# Editing a nanobody against ribonuclease VapC

Target, ribonuclease VapC from an unclassified Brevundimonas: MFLLDTNAISEPKRARPDPVVVRWLNDQLLSDLYLSVITVGELRRGIVRLEPSRRRDDLDYWLAELILRFDERILPIDLGVTERWASLAEAQRAAGQASEMADEMIAATAHVHGLTIVTRNTRHFEHTGCRVLSPWSA

Starting nanobody: QVQLQESGGGLVQPGGSLRLSCAASGSIFGWDDVGWYRQAPGKQREPVAISKALFSTEYAEPVKGRFTISRDNAQNKVYLQMNSLKPEDTAVYYCWLREFGSPRSSWGQGTQVTVSS

Co-folded model of the target and the binder:
């Protein structure tokens, strides 16, 4: 069971996708894959920054289908996640290991739901106690 | 744009079997929708078997239990196993693909299947 970060889910839409990452995604059952609402928000923000274009329209359609197909596997930031986030964020601050709130929310989501984080940037989650996988390093 | 090429059509007797193959020019992503359509003379193109994103496979009522769609994502191929063929299965069979996240479909050129004594 995997929680995909923004880079992982968007890799197939890059100009030159890494074929190893695309194959890894292709090999997974969609039912084993999860997203945070944070990731969906980051994807939307990346799209709204683009000028009107065919590419922007294609990405809009892609994100709409992603939301539809993932459905309940787009995990909310609810009370349980925010309480776990509070503990995680304070532990990291106290250890001098400041991190972005978005990454902390992803880590908290992974903890609450028992998910392995799939990311290119494994160092962002190094001290979170989460299981982390990078298809890029395979 | 993904290009699709069918093969495996031909002439077969009633009750026989054929296996159609469709080769894609690019990667078939496991989240893509793939399928087979057919068009008999004088009729509209109709869906035969549609495999949606690994979750569902839908078959046209006349082919249920006789036809099986499958895919080999490693080789970028889609197959249609056709068993217990009947004369009414005579048609041009088209491979179809819709990439996850795109409203656009890709079609093959078609392969003729003829079921006749």
């Amino acid at each position: 069971m995997f929680l995909l970060d923004t880079n992982a889910i968007s890799e197939p839409k890059r100009a030159r996708p890494d074929p190893v990452v695309v194959r890894w995604l292709n090999d997974q059952l969609l039912s084993d894959l999860y997203l945070s609402v944070i990731t969906v928000g980051e994807l939307r923000r990346g799209i709204v920054r683009l000028e009107p274009s065919r590419r922007r329209d294609d990405l809009d359609y892609w994100l709409a289908e992603l939301i539809l197909r993932f459905d309940e596997r787009i995990l909310p930031i609810d009370l349980g996640v925010t309480e776990r986030w509070a503990s995680l964020a304070e532990a990291q601050r106290a250890a001098g290991q400041a991190s972005e709130m978005a990454d902390e929310m992803i880590a908290a989501t992974a903890h609450v739901h028992g998910l392995t984080i799939v990311t290119r940037n494994t160092r962002h989650f190094e001290h979170t106690g989460c299981r982390v996988l990078s298809p890029w390093s395979a | 744009q993904v290009q699709l090429q069918e093969s495996g059509g031909g002439l077969v007797q009633p009750g026989g079997s054929l296996r159609l193959s469709c080769a894609a020019s690019g990667s078939i992503f496991g989240w893509d929708d793939v399928g087979w359509y057919r068009q008999a003379p004088g009729k509209q193109r109709e869906p035969v078997a549609i495999s949606k994103a690994l979750f569902s496979t839908e078959y046209a009522e006349p082919v249920k239990g006789r036809f099986t769609i499958s895919r080999d994502n490693a080789q970028n191929k889609v197959y249609l196993q056709m068993n217990s063929l009947k004369p009414e299965d005579t048609a041009v069979y088209y491979c179809w693909l819709r990439e996850f996240g795109s409203p656009r479909s890709s079609w093959g050129q078609g392969t003729q299947v003829t079921v006749s004594s």

The site was largely helical. Target I9, L25, L30, L33 and F70 formed a hydrophobic patch, beside a helix bearing aromatic Y61 and W62 and charged D58, E65 and R69.

All structures and outcomes here were computed, not measured. Each candidate was made from, and compared with, the template, meaning the best nanobody so far. Numbering is sequential along each chain, not by an antibody scheme.

## 1. F55→Y, R98→Y, P103→R

Binder F55 lay against target L30, R98 formed a salt bridge with target E65, and P103 rested on target Y61. The edits were predicted to be deleterious. Y55 had no steady contact, Y98 hydrogen-bonded to target Y61 and E65, and R103 paired with target D58. These gains apparently did not repay the lost packing and original salt bridge.

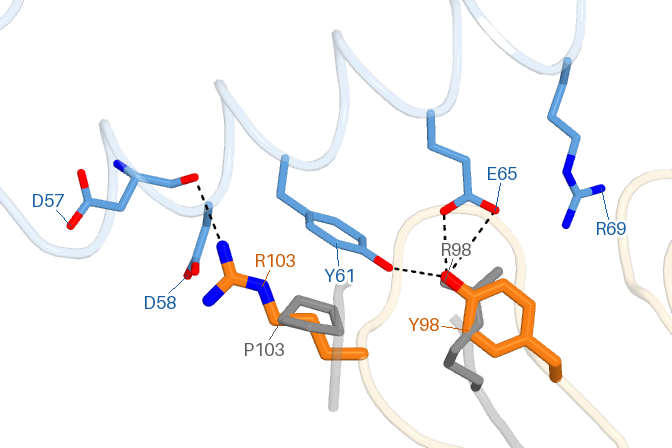
R98→Y and P103→R, with old side chains gray, new ones orange, and target D57, D58, Y61, E65 and R69 blue. Dashes in these pictures mark polar contacts in a single prediction; the text goes by what most predictions agree on, which may be fewer bonds.

## 2. F55→Y, R98→L, G101→N

Binder F55 touched target L30, while R98 and the G101 backbone both held target E65. This candidate was predicted to be severely damaging and could not be placed reliably. Disturbing both links to that glutamate may have been responsible.

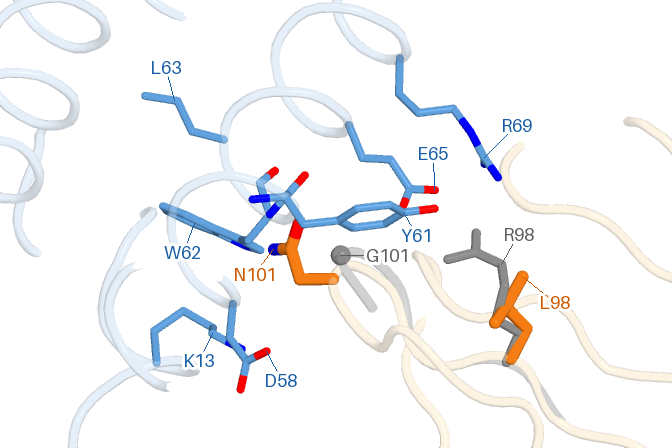
G101→N and R98→L, laid onto the template's pose, near target Y61, W62 and E65.

## 3. A53→K, R98→T, G101→S

Binder A53 grazed target R69, and R98 and G101 engaged target E65. Their replacement was predicted to be strongly deleterious. No dependable pose emerged, perhaps because threonine could not supply the salt bridge and lysine brought positive charge near target R69.

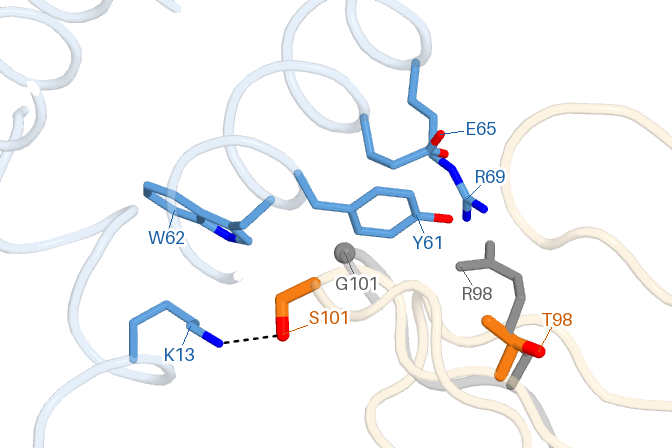
G101→S and R98→T beside target Y61, W62, E65 and R69.

## 4. W31→F, A53→S

In CDR1, W31 nestled against target I9, L30, L33 and F70, while A53 in CDR2 skimmed target R69. The pair of edits was predicted to be damaging. F31 kept only target L30 and L33, and S53 made marginal contacts. The smaller ring probably underfilled the hydrophobic patch.

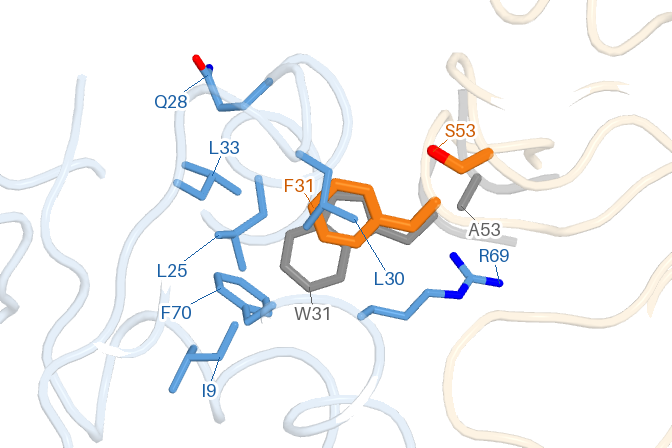
W31→F and A53→S among target I9, L30, L33, R69 and F70.

## 5. A53→Y, P103→V

Binder A53 scarcely reached target R69, and P103 leaned on target Y61. A deleterious effect was predicted. Y53 packed against target L30 and R69, and V103 still met target Y61, so the contacts did not explain the loss.

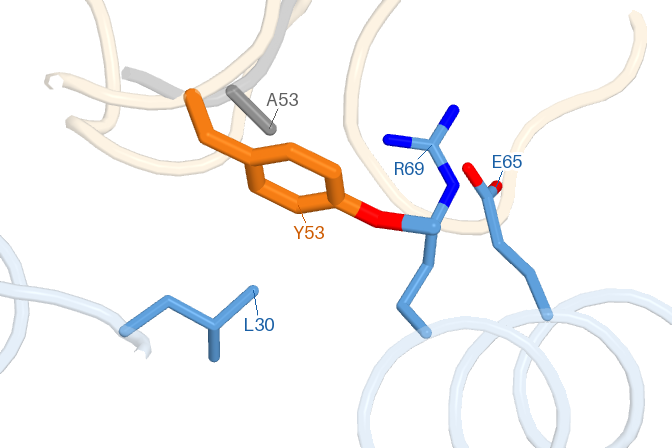
A53→Y near target L30, E65 and R69.

## 6. I28→D, W31→Y, R104→V

Binder I28 brushed target N26, W31 occupied the hydrophobic patch, and R104 paired with target D58. Together the edits were predicted to be highly damaging, leaving no trustworthy pose. Added polarity near the patch and a lost salt bridge could each have contributed.

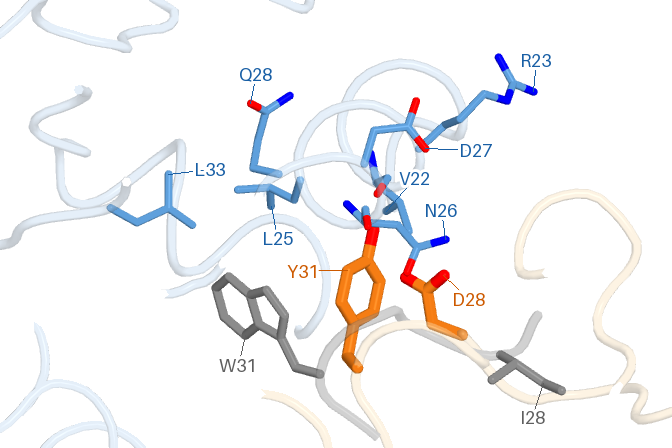
W31→Y and I28→D, laid onto the template's pose, near target V22, L25, N26 and L33.

## 7. R98→Y, P103→R

In CDR3, R98 bridged to target E65 and P103 touched target Y61. Even with binder F55 retained, these edits were predicted to be deleterious. Y98 again hydrogen-bonded to target Y61 and E65, and R103 to the target D57 backbone. Neutral tyrosine may have been a poorer partner for the glutamate.

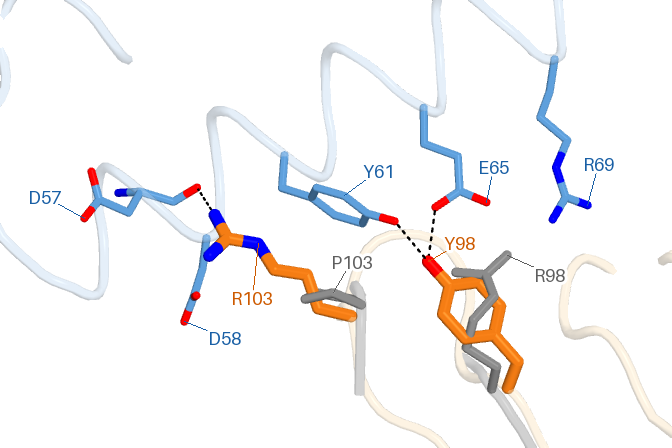
R98→Y and P103→R facing target D57, D58, Y61 and E65.

## 8. I28→L, R98→Y

Binder I28 made glancing contact with target N26, and R98 paired with target E65. The combination was predicted to be neutral, so the starting design remained the template. L28 packed against target P12, L25 and N26, while Y98 hydrogen-bonded to target Y61. Better packing plausibly offset the lost salt bridge.

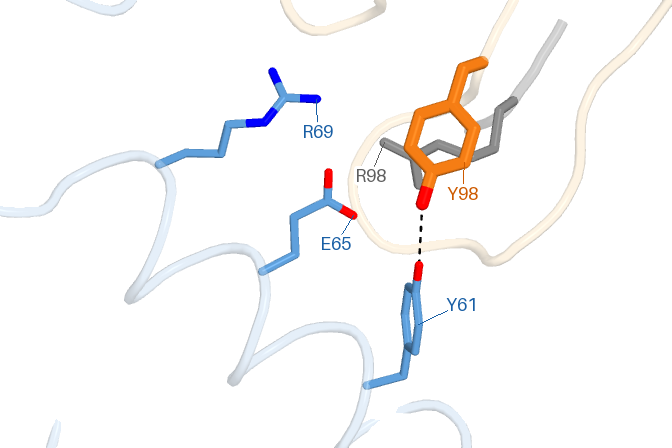
R98→Y beside target Y61, E65 and R69.

## 9. T57→P, P103→R

Binder T57 had no lasting target contact, and P103 sat on target Y61. This candidate was predicted to be beneficial and became the template. P57 also stayed off the target, R103 lay against target Y61, and binder L54 gained contact with target S31. Proline may have stiffened CDR2, and arginine can suit an aromatic face, but neither edit was tested alone.

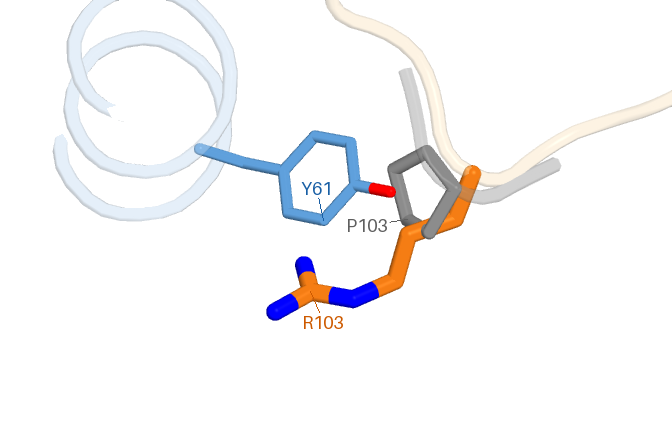
P103→R next to target Y61.

## 10. G30→P, L54→M, F100→L

The binder's G30 backbone hydrogen-bonded to target N26, L54 touched target L30 and S31, and F100 lay among target W62, E65, L66 and R69. Changing all three was predicted to be damaging. P30 packed on target Q28, L29 and L30 but lost the hydrogen bond, M54 added target R73, and L100 kept the same neighbours. Proline's lack of a backbone NH, or the missing aromatic ring, may have outweighed the new contacts.

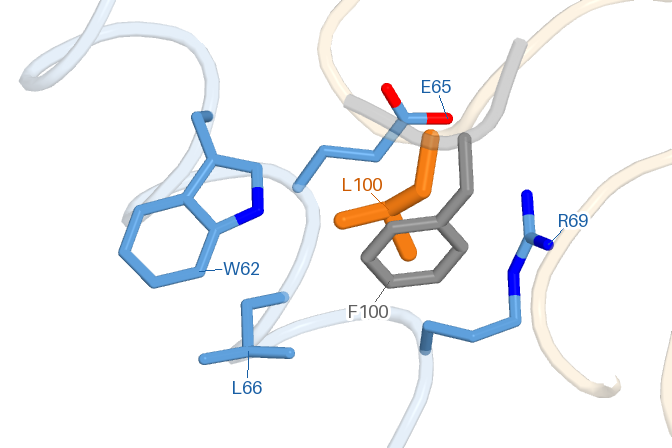
F100→L among target W62, E65, L66 and R69.

## 11. F55→Y, G101→S, R104→L

In this template, F55 grazed target R69, G101 bonded to target E65, and R104 had no steady partner. A strongly deleterious effect was predicted, with no reliable placement. Every candidate replacing binder G101 fared similarly, suggesting that CDR3 needed glycine's backbone freedom, although other edits always accompanied it.

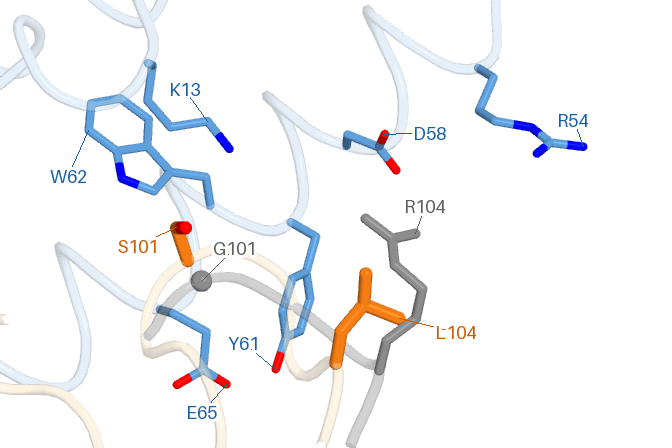
G101→S and R104→L near target R54, D58, W62 and E65.

## 12. W31→A, L54→I

Binder W31 covered target I9, L25, L30 and L33, and L54 met target L30 and S31. The edits were predicted to be severely damaging, and the pose became uncertain. Removing the indole from the hydrophobic patch was the likelier cause, though it was not isolated.

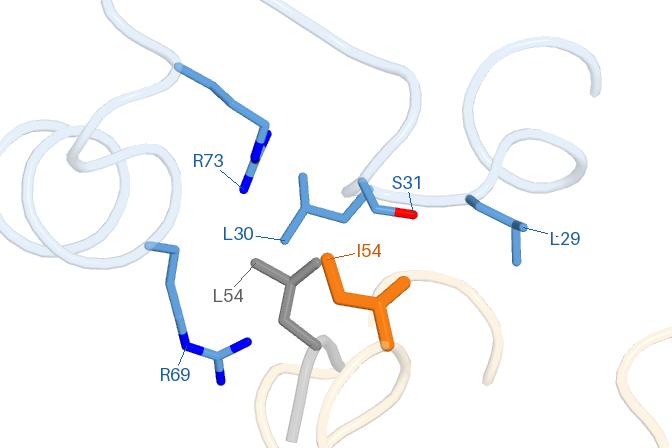
L54→I, laid onto the template's pose, near target L29, L30 and S31.

## 13. W31→F, L54→V, F55→H

Binder W31 filled the patch, L54 touched target L30 and S31, and F55 skimmed target R69. This set was predicted to be deleterious. F31 lost target I9 and L25, V54 kept the same partners, and H55 had no steady contact. Again, phenylalanine appeared too small to replace tryptophan.

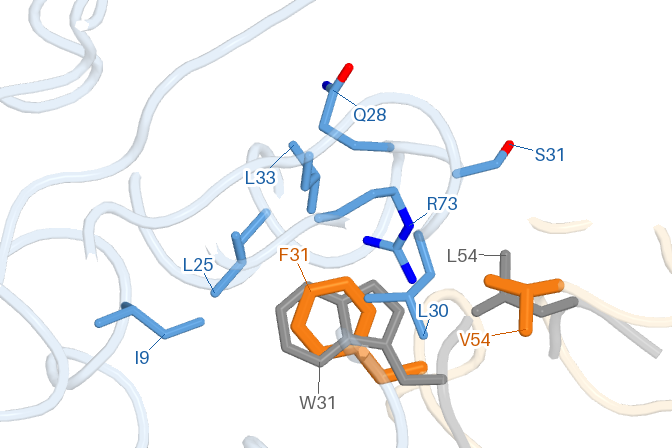
W31→F and L54→V among target I9, L25, L30, S31 and L33.

## 14. I28→L

Binder I28 made a backbone hydrogen bond to target N26. The single edit was predicted to be advantageous and was carried forward. L28 settled against target P12, V22, L25 and N26. Leucine branches farther from the backbone than isoleucine, which probably let it fit this mostly nonpolar surface.

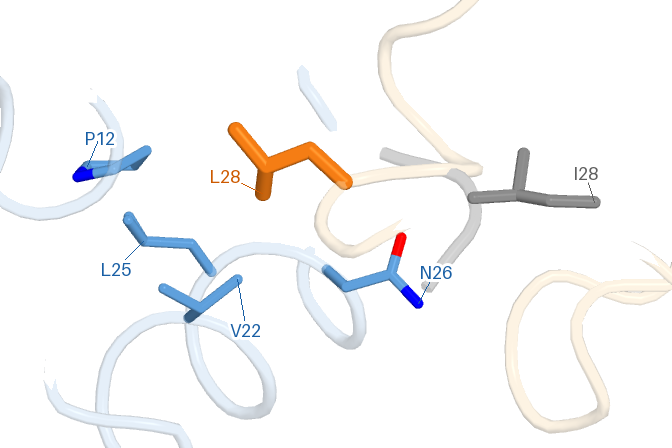
I28→L, with the old binder laid onto the new pose, near target P12, V22, L25 and N26.

## 15. L54→F, F55→Y, S102→I

Binder L54 touched target L30 and S31, F55 now rested on target R69, and S102 brushed target Y61 and E65. Predicted to be beneficial together, all three edits were kept. F54 spanned target L30, R69, F70 and R73, while Y55 and I102 retained their predecessors' contacts. Binder W31 gained a hydrogen bond to the target L25 backbone. The broader packing of F54 was a plausible cause, but the contributions were not separated.

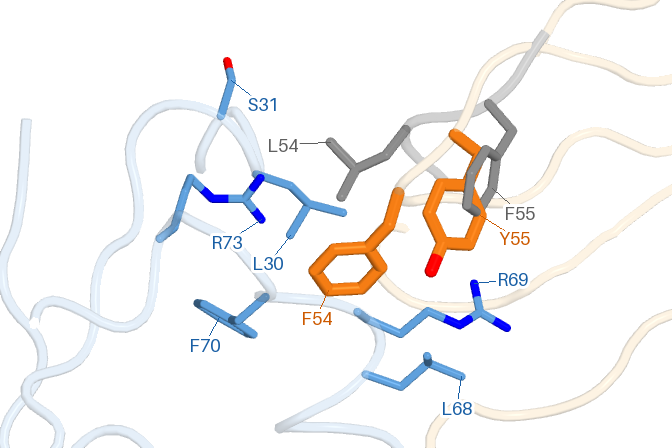
L54→F and F55→Y near target L30, R69, F70 and R73.

## What the predictions favored

Candidate 15 was the best overall, carrying I28→L, L54→F, F55→Y, T57→P, S102→I and P103→R. These edits were predicted to be strongly advantageous over the start, with a confidently modelled interface.

Final nanobody: QVQLQESGGGLVQPGGSLRLSCAASGSLFGWDDVGWYRQAPGKQREPVAISKAFYSPEYAEPVKGRFTISRDNAQNKVYLQMNSLKPEDTAVYYCWLREFGIRRSSWGQGTQVTVSS

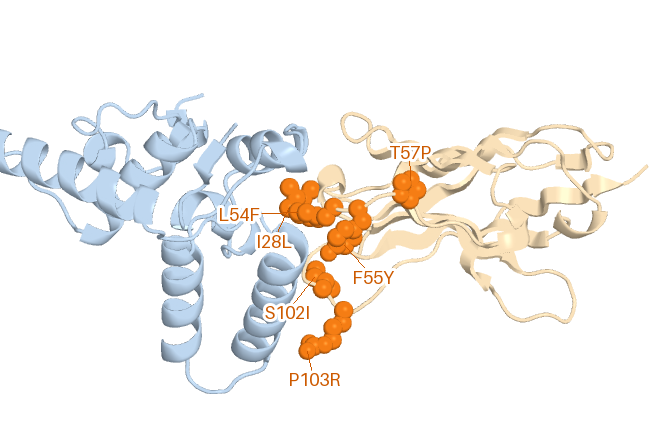
The final complex, with the target pale blue, the binder pale orange and side chains that differ from the start as orange spheres.

In CDR1, the predictions favored leucine at 28 and tryptophan at 31 against the target's hydrophobic surface, with backbone hydrogen bonds from F29 and G30 to target N26. In CDR2, the best design set aromatic rings at 54 and 55 against target R69, which also paired with binder D33. In CDR3, it kept R98 and G101 on target E65 and F100 against target W62 and L66, and placed R103 on target Y61.

The changes to avoid, judged from combined edits, were shrinking binder W31, removing the charge of R98, replacing G101 and possibly putting proline at 30. Extra contacts alone did not ensure better predicted binding.